Engineer: The target is a bacterial ferrous iron transporter FeoA-like domain-containing protein: MALVEVNKGIKVVLNNIAYGASLKRKLQDMGLTPGVEFTVISKTSHGPLIIELRGARVALGRGIAEKIDVSIA

The starting antibody Fv, with its heavy chain (HC) and light chain (LC) each numbered sequentially, is: VH: QITLKESGPTLVKPTQTLTLTCTVSGFSLTYFNVHWIRQPPGKALEWLGVIYYDDDKDYNAAFMSRLTITKDNSKNQVVLTMNNMDPVDTATYYCARGMGETNIFYYWGQGTLVTVSS VL: DIQMTQSPSSLSASVGDRVTITCKASQDINKYLAWYQQKPGKAPKLLIYDATILKTGVPDRFSGSGYGTDFTFTISSLQPEDIATYFCQQALSETPTFGQGTKLEIK

This is the structural model for those sequences.
């Protein structure tokens, strides 16, 4: 499912990123690599997603989160 | 694969109570909200209400006096109950899964037509 | 409730044509607008949300634009499989509301 669909408090596993190589590499350099686990820690009805990735908070726009494929952990 | 499927009677008499069941697959009702939306023939969609993952509910004010949404997480079922049906309530009824807390409907059931007639 | 007004109510176009549908909100809804496709006898299908974000798997001939009260949906090159009714939905308020739709026909 797309990461943008995921509710607050849910832990997920990254499957794939559906972007071109440049943006995909930038996201992977932040630690968003296949098999990584992370939690959606904040999501408002209109704002960006905030995730906790290895103890760090990362803000993701909804358009980026649409292209990140995940499974519930 | 995520799916939603509506089931229940297709013909209801005026004044009777409609009960529809939405059976979900591929996701847990403990994590996601489920909405009910209807479409009268040839008319715009009308949002009826939502049941949240934590059992809280919101209803459209136009329907809230006769509308109840419940669920059973272990059976993967969401139930719509609508009292005092009238011929104007003839519509296709859909259940849908939203996009988290946003009322944008990512997945829809196939819908079930309910006719209210004598 | 926020009223959504679409135009035109119906539209006939040829394969390869650029098609434009508009949606107006009765009050400012920021970018929080979705577009759906509904084929006869089928459930609606989400195409676009937040005015411009394509859902994954939607062909890039579909696009959206707008902010505030005025929104536009565009098919850059109409295909035969695009025969459907298209409608907008505001997602700002707790009671989402829908446009009445634009029926799109080929030829």
């Amino acid at each position: 499912m797309a990461l943008v669909e995921v509710n607050k408090g849910i832990k997920v596993v990254l499957n794939n990123i559906a972007y071109g190589a440049s943006l995909k590499r930038k996201l992977q350099d932040m630690g968003l690599t296949p098999g990584v686990e992370f939690t959606v820690i904040s999501k408002t009805s209109h704002g960006p997603l905030i995730i906790e990735l290895r103890g760090a908070r990362v803000a993701l726009g909804r358009g980026i989160a649409e292209k990140i494929d995940v499974s519930i952990a | 694969q995520i799916t939603l499927k509506e089931s229940g009677p297709t013909l209801v008499k005026p004044t009777q109570t409609l009960t529809l069941t939405c059976t979900v697959s591929g996701f847990s009702l403990t994590y996601f909200n489920v909405h009910w939306i209807r479409q009268p023939p040839g008319k715009a969609l009308e949002w009826l209400g939502v049941i949240y993952y934590d059992d809280d509910k919101d209803y459209n004010a136009a329907f809230m006096s006769r509308l109840t949404i419940t669920k059973d997480n272990s059976k993967n079922q969401v139930v719509l109950t609508m009292n005092n049906m009238d011929p104007v309530d003839t519509a296709t009824y859909y259940c849908a899964r939203g996009m988290g807390e946003t009322n944008i409907f990512y997945y829809w059931g196939q819908g079930t037509l309910v006719t209210v007639s004598s | 409730d926020i009223q959504m007004t679409q135009s035109p109510s119906s539209l006939s176009a040829s394969v390869g044509d650029r098609v434009t549908i508009t949606c107006k909100a009765s009050q400012d809804i920021n970018k929080y607008l979705a577009w759906y496709q509904q084929k006869p006898g089928k459930a609606p299908k989400l195409l676009i949300y937040d005015a411009t974000i394509l859902k994954t798997g939607v062909p890039d001939r579909f696009s959206g634009s707008g902010y505030g009260t005025d929104f536009t949906f565009t098919i850059s090159s109409l295909q035969p499989e695009d025969i459907a009714t298209y409608f907008c939905q505001q997602a700002l308020s707790e009671t989402p509301t829908f446009g009445q739709g634009t029926k799109l026909e080929i030829k």

Analyst: The structures are modeled, so every effect on binding is a prediction, not a measurement.

Engineer: The first step pairs HC Y52K in CDR-H2 with LC A91S in CDR-L3. What happens?

Analyst: Predicted binding is much stronger, and both changes enter the baseline, the design we build on. Neither new residue makes steady target contact, and of the old pair only LC A91 grazes target H46. Elsewhere, HC Y53 gains a hydrogen bond to the target K8 backbone, LC L92 settles against target H46, and HC T102 against target S45. Hydrogen bonds disappear from HC T102 to target S45 and R62, and from HC Y107 to target E5. These shifts don't clearly explain the gain, and neither change can be credited alone.

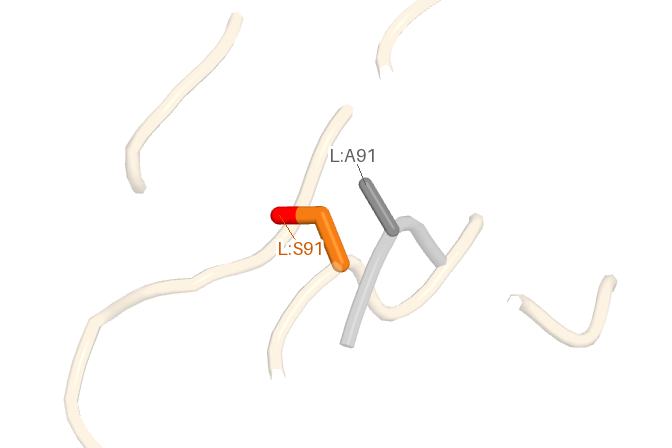
LC A91S, with no target residue near enough to draw; close-ups show the old side chain in gray, the new in orange and target residues in blue. These views use one predicted model apiece and draw its polar contacts as dashes; the description keeps to bonds found in a majority of the models.

Engineer: What about HC Y31E in CDR-H1?

Analyst: Predicted binding is weaker, so tyrosine stays. Glutamate keeps the backbone hydrogen bond to target N7 and still lies against target I10 and I72, but a charged group probably suits those hydrophobic side chains less than a ring does.

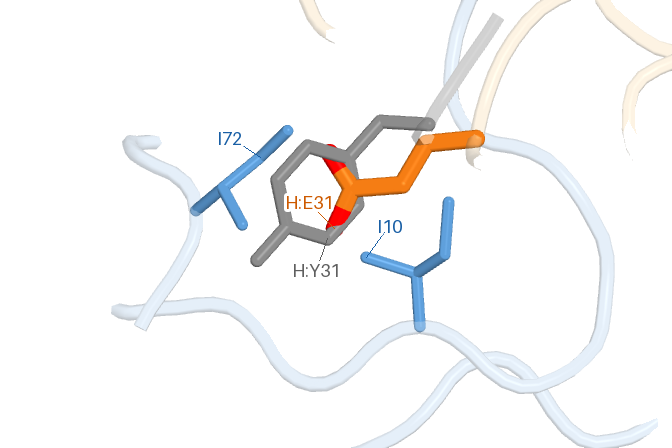
HC Y31E beside target I10 and I72.

Engineer: How does HC E101K in CDR-H3 fare?

Analyst: It makes predicted binding much weaker and is dropped. The glutamate only brushes target N7, K8, T44 and S45. The lysine variant cannot be placed reliably, so its contacts are unknown, though repulsion from target K8 is plausible.

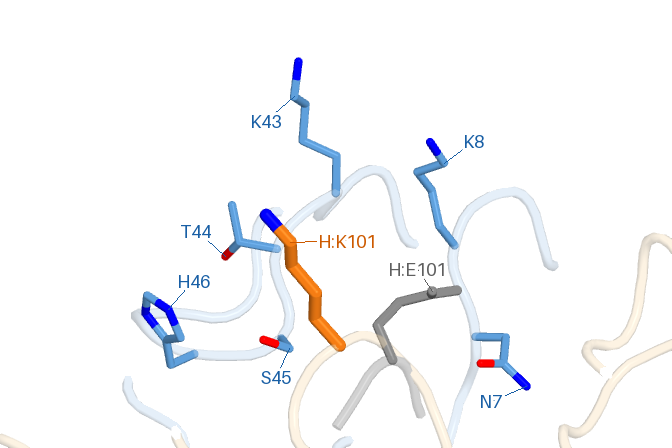
HC E101K laid onto the baseline's pose, with target N7, K8 and K43 through H46.

Engineer: And HC Y107H in CDR-H3 with LC T56K in CDR-L2?

Analyst: The pair gives weaker predicted binding, so the baseline holds. Histidine hydrogen-bonds to target E5, which the tyrosine hardly reaches. However, LC T56 has several hydrogen bonds with target E66, and lysine retains only the one from its own backbone. Losing the threonine hydroxyl may be the cost, but this step doesn't isolate it.

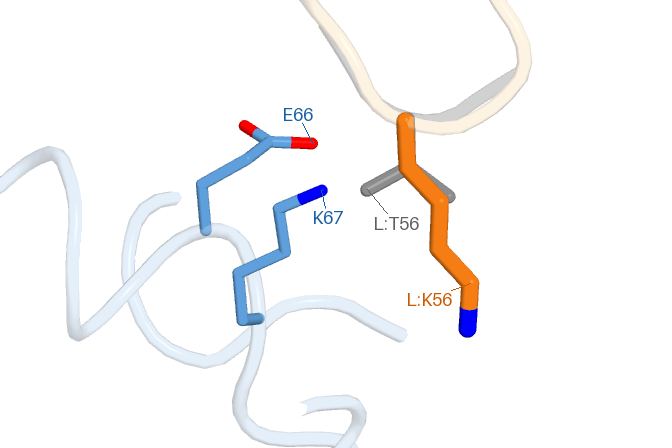
LC T56K with target E66 and K67.

Engineer: What do HC E101Q and HC T102Q do together in CDR-H3?

Analyst: Predicted binding is about the same, and neither is kept. HC Q101 rests against target K8 and S45, while HC Q102 keeps threonine's contact with target S45 and adds target R62. The extra contact brings no net benefit, though a negative charge at HC 101 appears dispensable in this pairing.

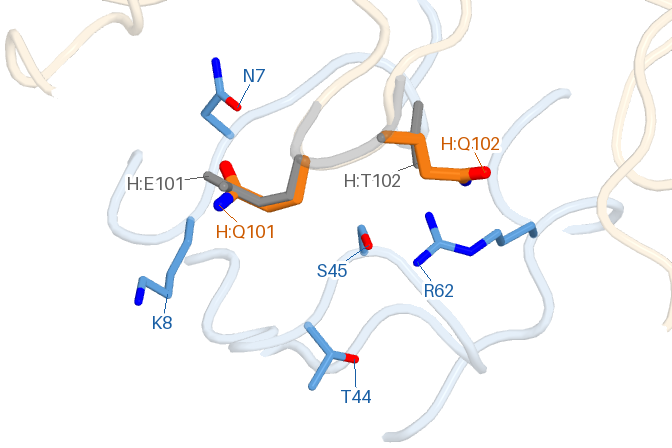
HC E101Q and HC T102Q among target N7, K8, T44, S45 and R62.

Engineer: Suppose LC T56K comes with HC N33L in CDR-H1.

Analyst: Predicted binding is much weaker, and both are discarded. Leucine loses asparagine's faint contact with target N7. Lysine forms a salt bridge with target D69 but again gives up threonine's side-chain bonds to target E66. HC G100 also loses its backbone bond to target E5, and HC Y31 its contact with target I72. That wider loosening may matter, although it can't be assigned to either change.

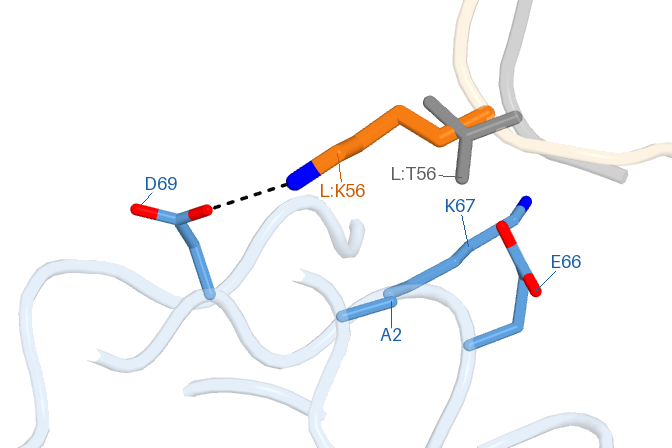
LC T56K near target A2, E66, K67 and D69.

Engineer: What comes of HC F32R in CDR-H1?

Analyst: Much weaker predicted binding, so phenylalanine remains. Its ring sits against target M1 and I72, a nonpolar patch that would offer little to a charged arginine. That is an inference, since the variant has no dependable modeled arrangement.

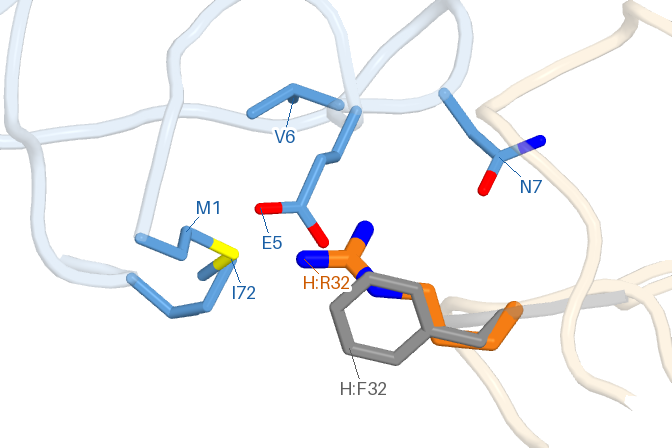
HC F32R with target M1, E5, V6, N7 and I72.

Engineer: How about HC Y53S in CDR-H2 plus HC Y106E in CDR-H3?

Analyst: Predicted binding is weaker, and both tyrosines stay. Serine scarcely reaches target N7 and loses the bond to the target K8 backbone. Glutamate loses a hydrogen bond to target E66 and puts negative charge beside target E5. Either could hurt, despite a new salt bridge from LC K55 to target E5.

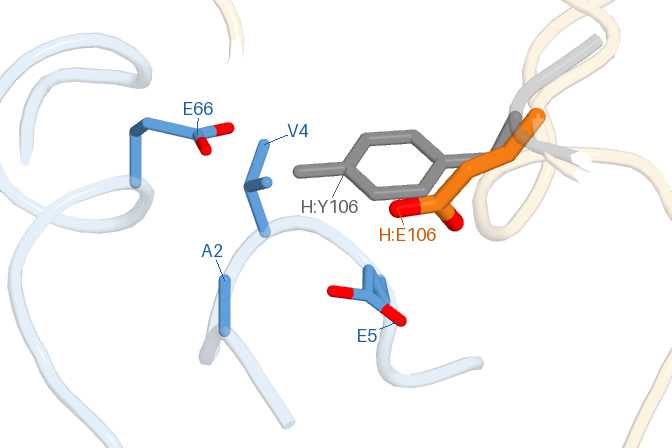
HC Y106E beside target A2, V4, E5 and E66.

Engineer: What does HC Y31F do?

Analyst: It leaves predicted binding essentially level, and the baseline keeps tyrosine. Phenylalanine preserves the backbone bond to target N7 and the packing against target I10 and I72. Alongside the glutamate result, this suggests that the ring matters and the hydroxyl adds little.

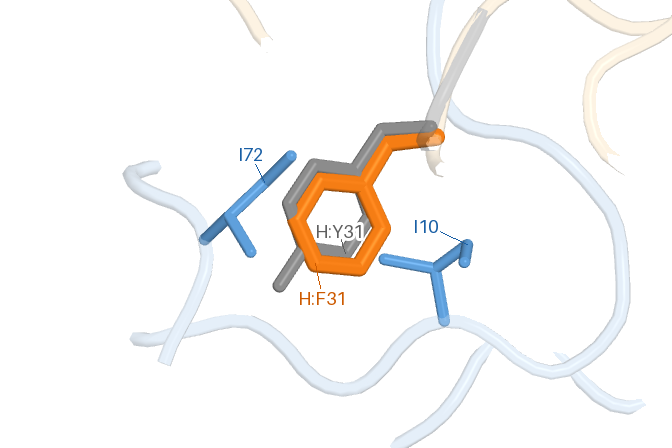
HC Y31F with target I10 and I72.

Engineer: And HC Y31M combined with HC T102H?

Analyst: Predicted binding comes out weaker, so neither carries forward. Methionine keeps tyrosine's contacts. Where threonine simply rests on target S45, histidine adds hydrogen bonds to the target T44 and S45 backbones and both touches and bonds to target R62. The contacts don't explain the decline; the missing tyrosine ring or the bulkier histidine could be responsible.

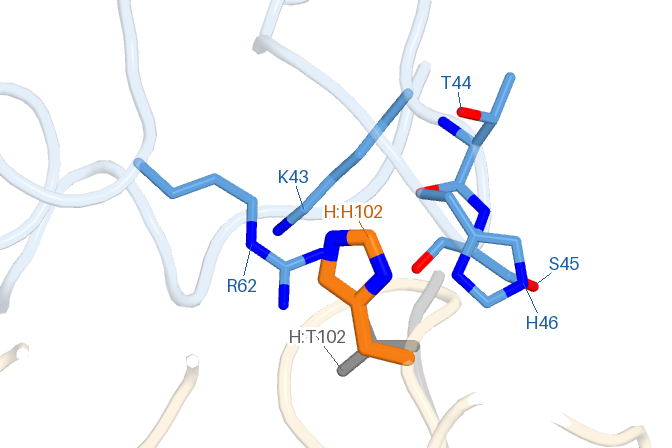
HC T102H with target K43 through H46 and R62.

Engineer: What happens with LC Y49P, in the framework?

Analyst: Predicted binding is much weaker, and the change is rejected. Tyrosine both lies against target E66 and hydrogen-bonds to it. Proline lacks that reach and hydroxyl and may distort the backbone, but the variant's placement is too uncertain to confirm this.

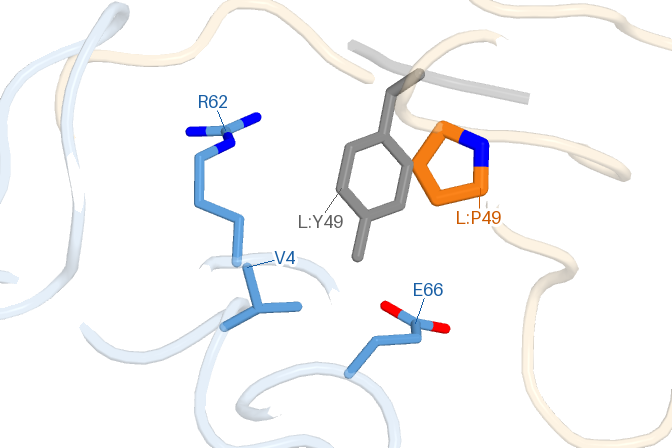
LC Y49P near target V4, R62 and E66.

Engineer: How does LC Y32N in CDR-L1 turn out?

Analyst: With asparagine, predicted binding is weaker, so tyrosine is retained. The ring leans on target H46, and the residue bonds to the target G47 backbone. Asparagine still touches target H46 and bonds to it instead, while LC L92 stops packing there. The smaller side chain probably covers this loop less well.

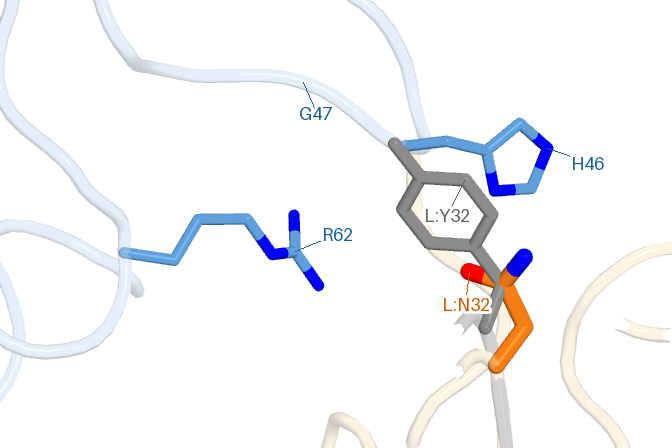
LC Y32N with target H46, G47 and R62.

Engineer: What about HC Y31R together with LC Y49H?

Analyst: Predicted binding is weaker, leaving the baseline as it is. Arginine keeps the contacts with target N7 and I10 but loses target I72. Histidine keeps the hydrogen bond to target E66 without tyrosine's packing. Reduced packing at either site could account for the result.

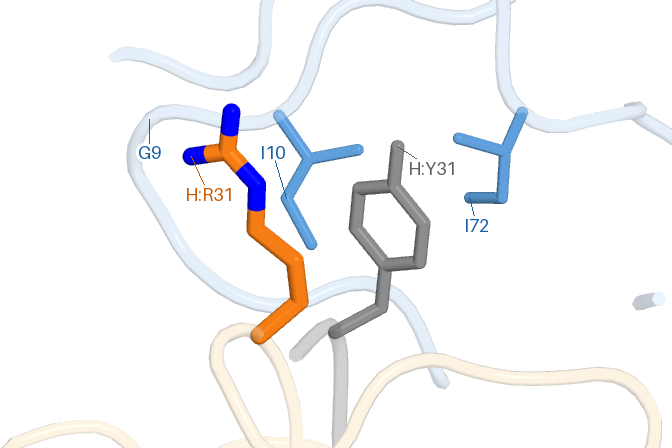
HC Y31R beside target G9, I10 and I72.

Engineer: What is the effect of HC R97L in CDR-H3?

Analyst: Predicted binding becomes much weaker, so arginine stays. It forms a salt bridge with target E5 that leucine cannot supply. This is the likely cause, though no trustworthy pose emerges for the variant.

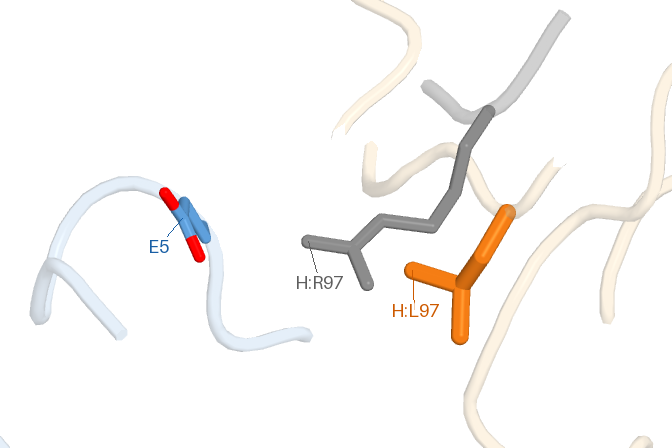
HC R97L with target E5.

Engineer: And HC G100V with HC E101S, in the same loop?

Analyst: This step yields weaker predicted binding and is set aside. Valine touches target N7 but loses glycine's backbone-to-backbone bond with target E5, while serine gains a backbone bond to target S45. Glycine may allow a loop shape that branched valine resists, although losing the neighboring acid could also contribute.

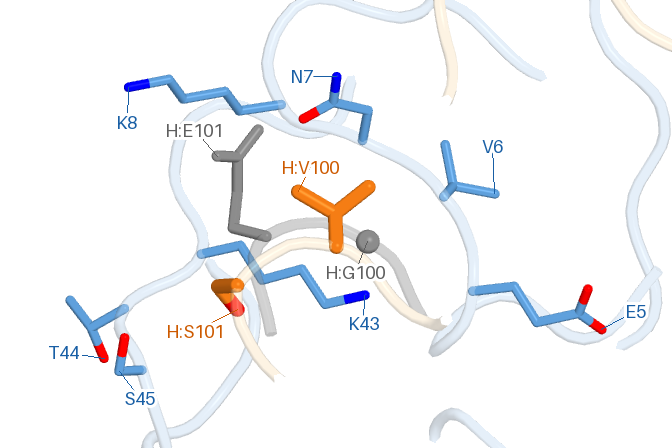
HC G100V and HC E101S with target E5 through K8 and K43 through S45.

Engineer: How does HC E101D fare?

Analyst: Predicted binding is stronger, and the change joins the baseline. Where glutamate only skims the target, aspartate makes a hydrogen bond through its backbone to target N7. The shorter side chain may let the loop seat better while keeping negative charge near target K8, which also fits the poor result with lysine.

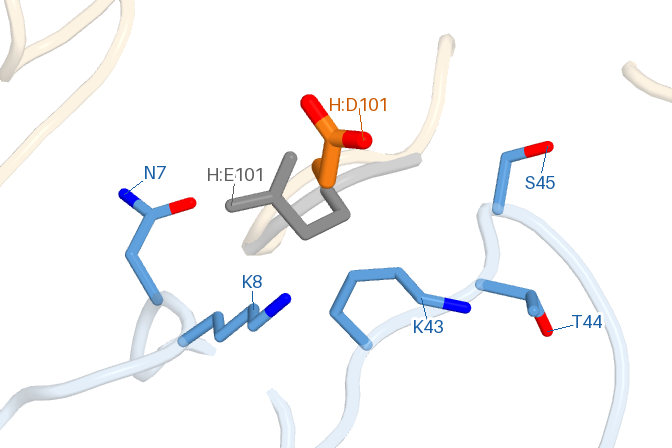
HC E101D among target N7, K8, K43, T44 and S45.

Engineer: What does HC Y106R do on that baseline?

Analyst: Predicted binding is about unchanged, so tyrosine remains. Both residues lie against target E5, and arginine replaces the hydrogen bond to target E66 with salt bridges to both glutamates. Meanwhile HC D101 loses its bond to target N7. That loss, or the cost of stripping water from the charges, may offset the bridges.

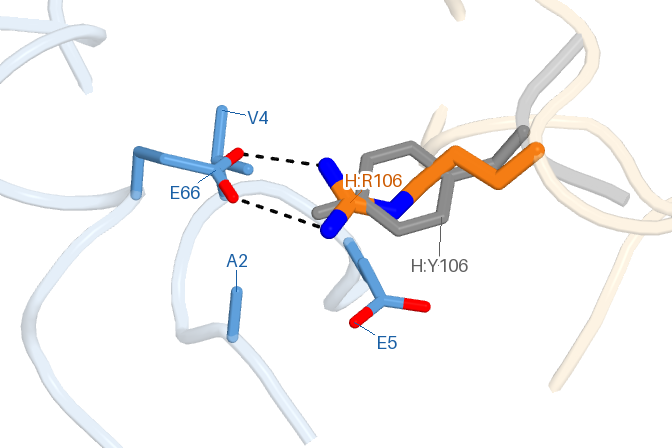
HC Y106R beside target A2, V4, E5 and E66.

Engineer: Which design is best overall?

Analyst: The one carrying HC Y52K, HC E101D and LC A91S. Its predicted binding is much stronger than the starting design's, with moderate confidence in the modeled interface. Its sequence is: VH: QITLKESGPTLVKPTQTLTLTCTVSGFSLTYFNVHWIRQPPGKALEWLGVIKYDDDKDYNAAFMSRLTITKDNSKNQVVLTMNNMDPVDTATYYCARGMGDTNIFYYWGQGTLVTVSS VL: DIQMTQSPSSLSASVGDRVTITCKASQDINKYLAWYQQKPGKAPKLLIYDATILKTGVPDRFSGSGYGTDFTFTISSLQPEDIATYFCQQSLSETPTFGQGTKLEIK

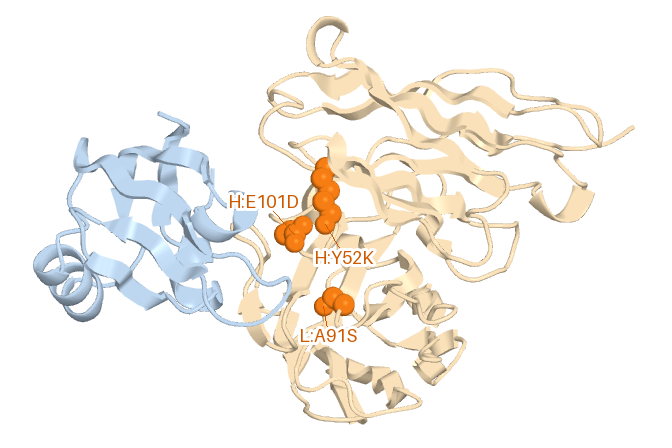
The whole final complex, with the target in pale blue, the binder in pale orange and side chains that differ from the start as orange spheres.

Engineer: So what does this target want from a binder?

Analyst: The predictions favor aromatic rings at HC 31 and HC 32 against target M1, I10 and I72, and tyrosine at LC 32 against target H46. They favor arginine at HC 97 for target E5 and tyrosine at LC 49 for target E66, probably supported by HC G100 and LC T56, whose evidence comes from paired changes. Aspartate does best at HC 101, HC 106 accepts tyrosine or arginine, and HC K52 with LC S91 is favored as a pair.

They argue against charges on the hydrophobic patch, lysine at HC 101, proline at LC 49 and probably an acid beside target E5. Extra hydrogen bonds alone are a poor guide: those from HC 102 to target R62 and HC 107 to target E5 recur in designs with weaker predicted binding.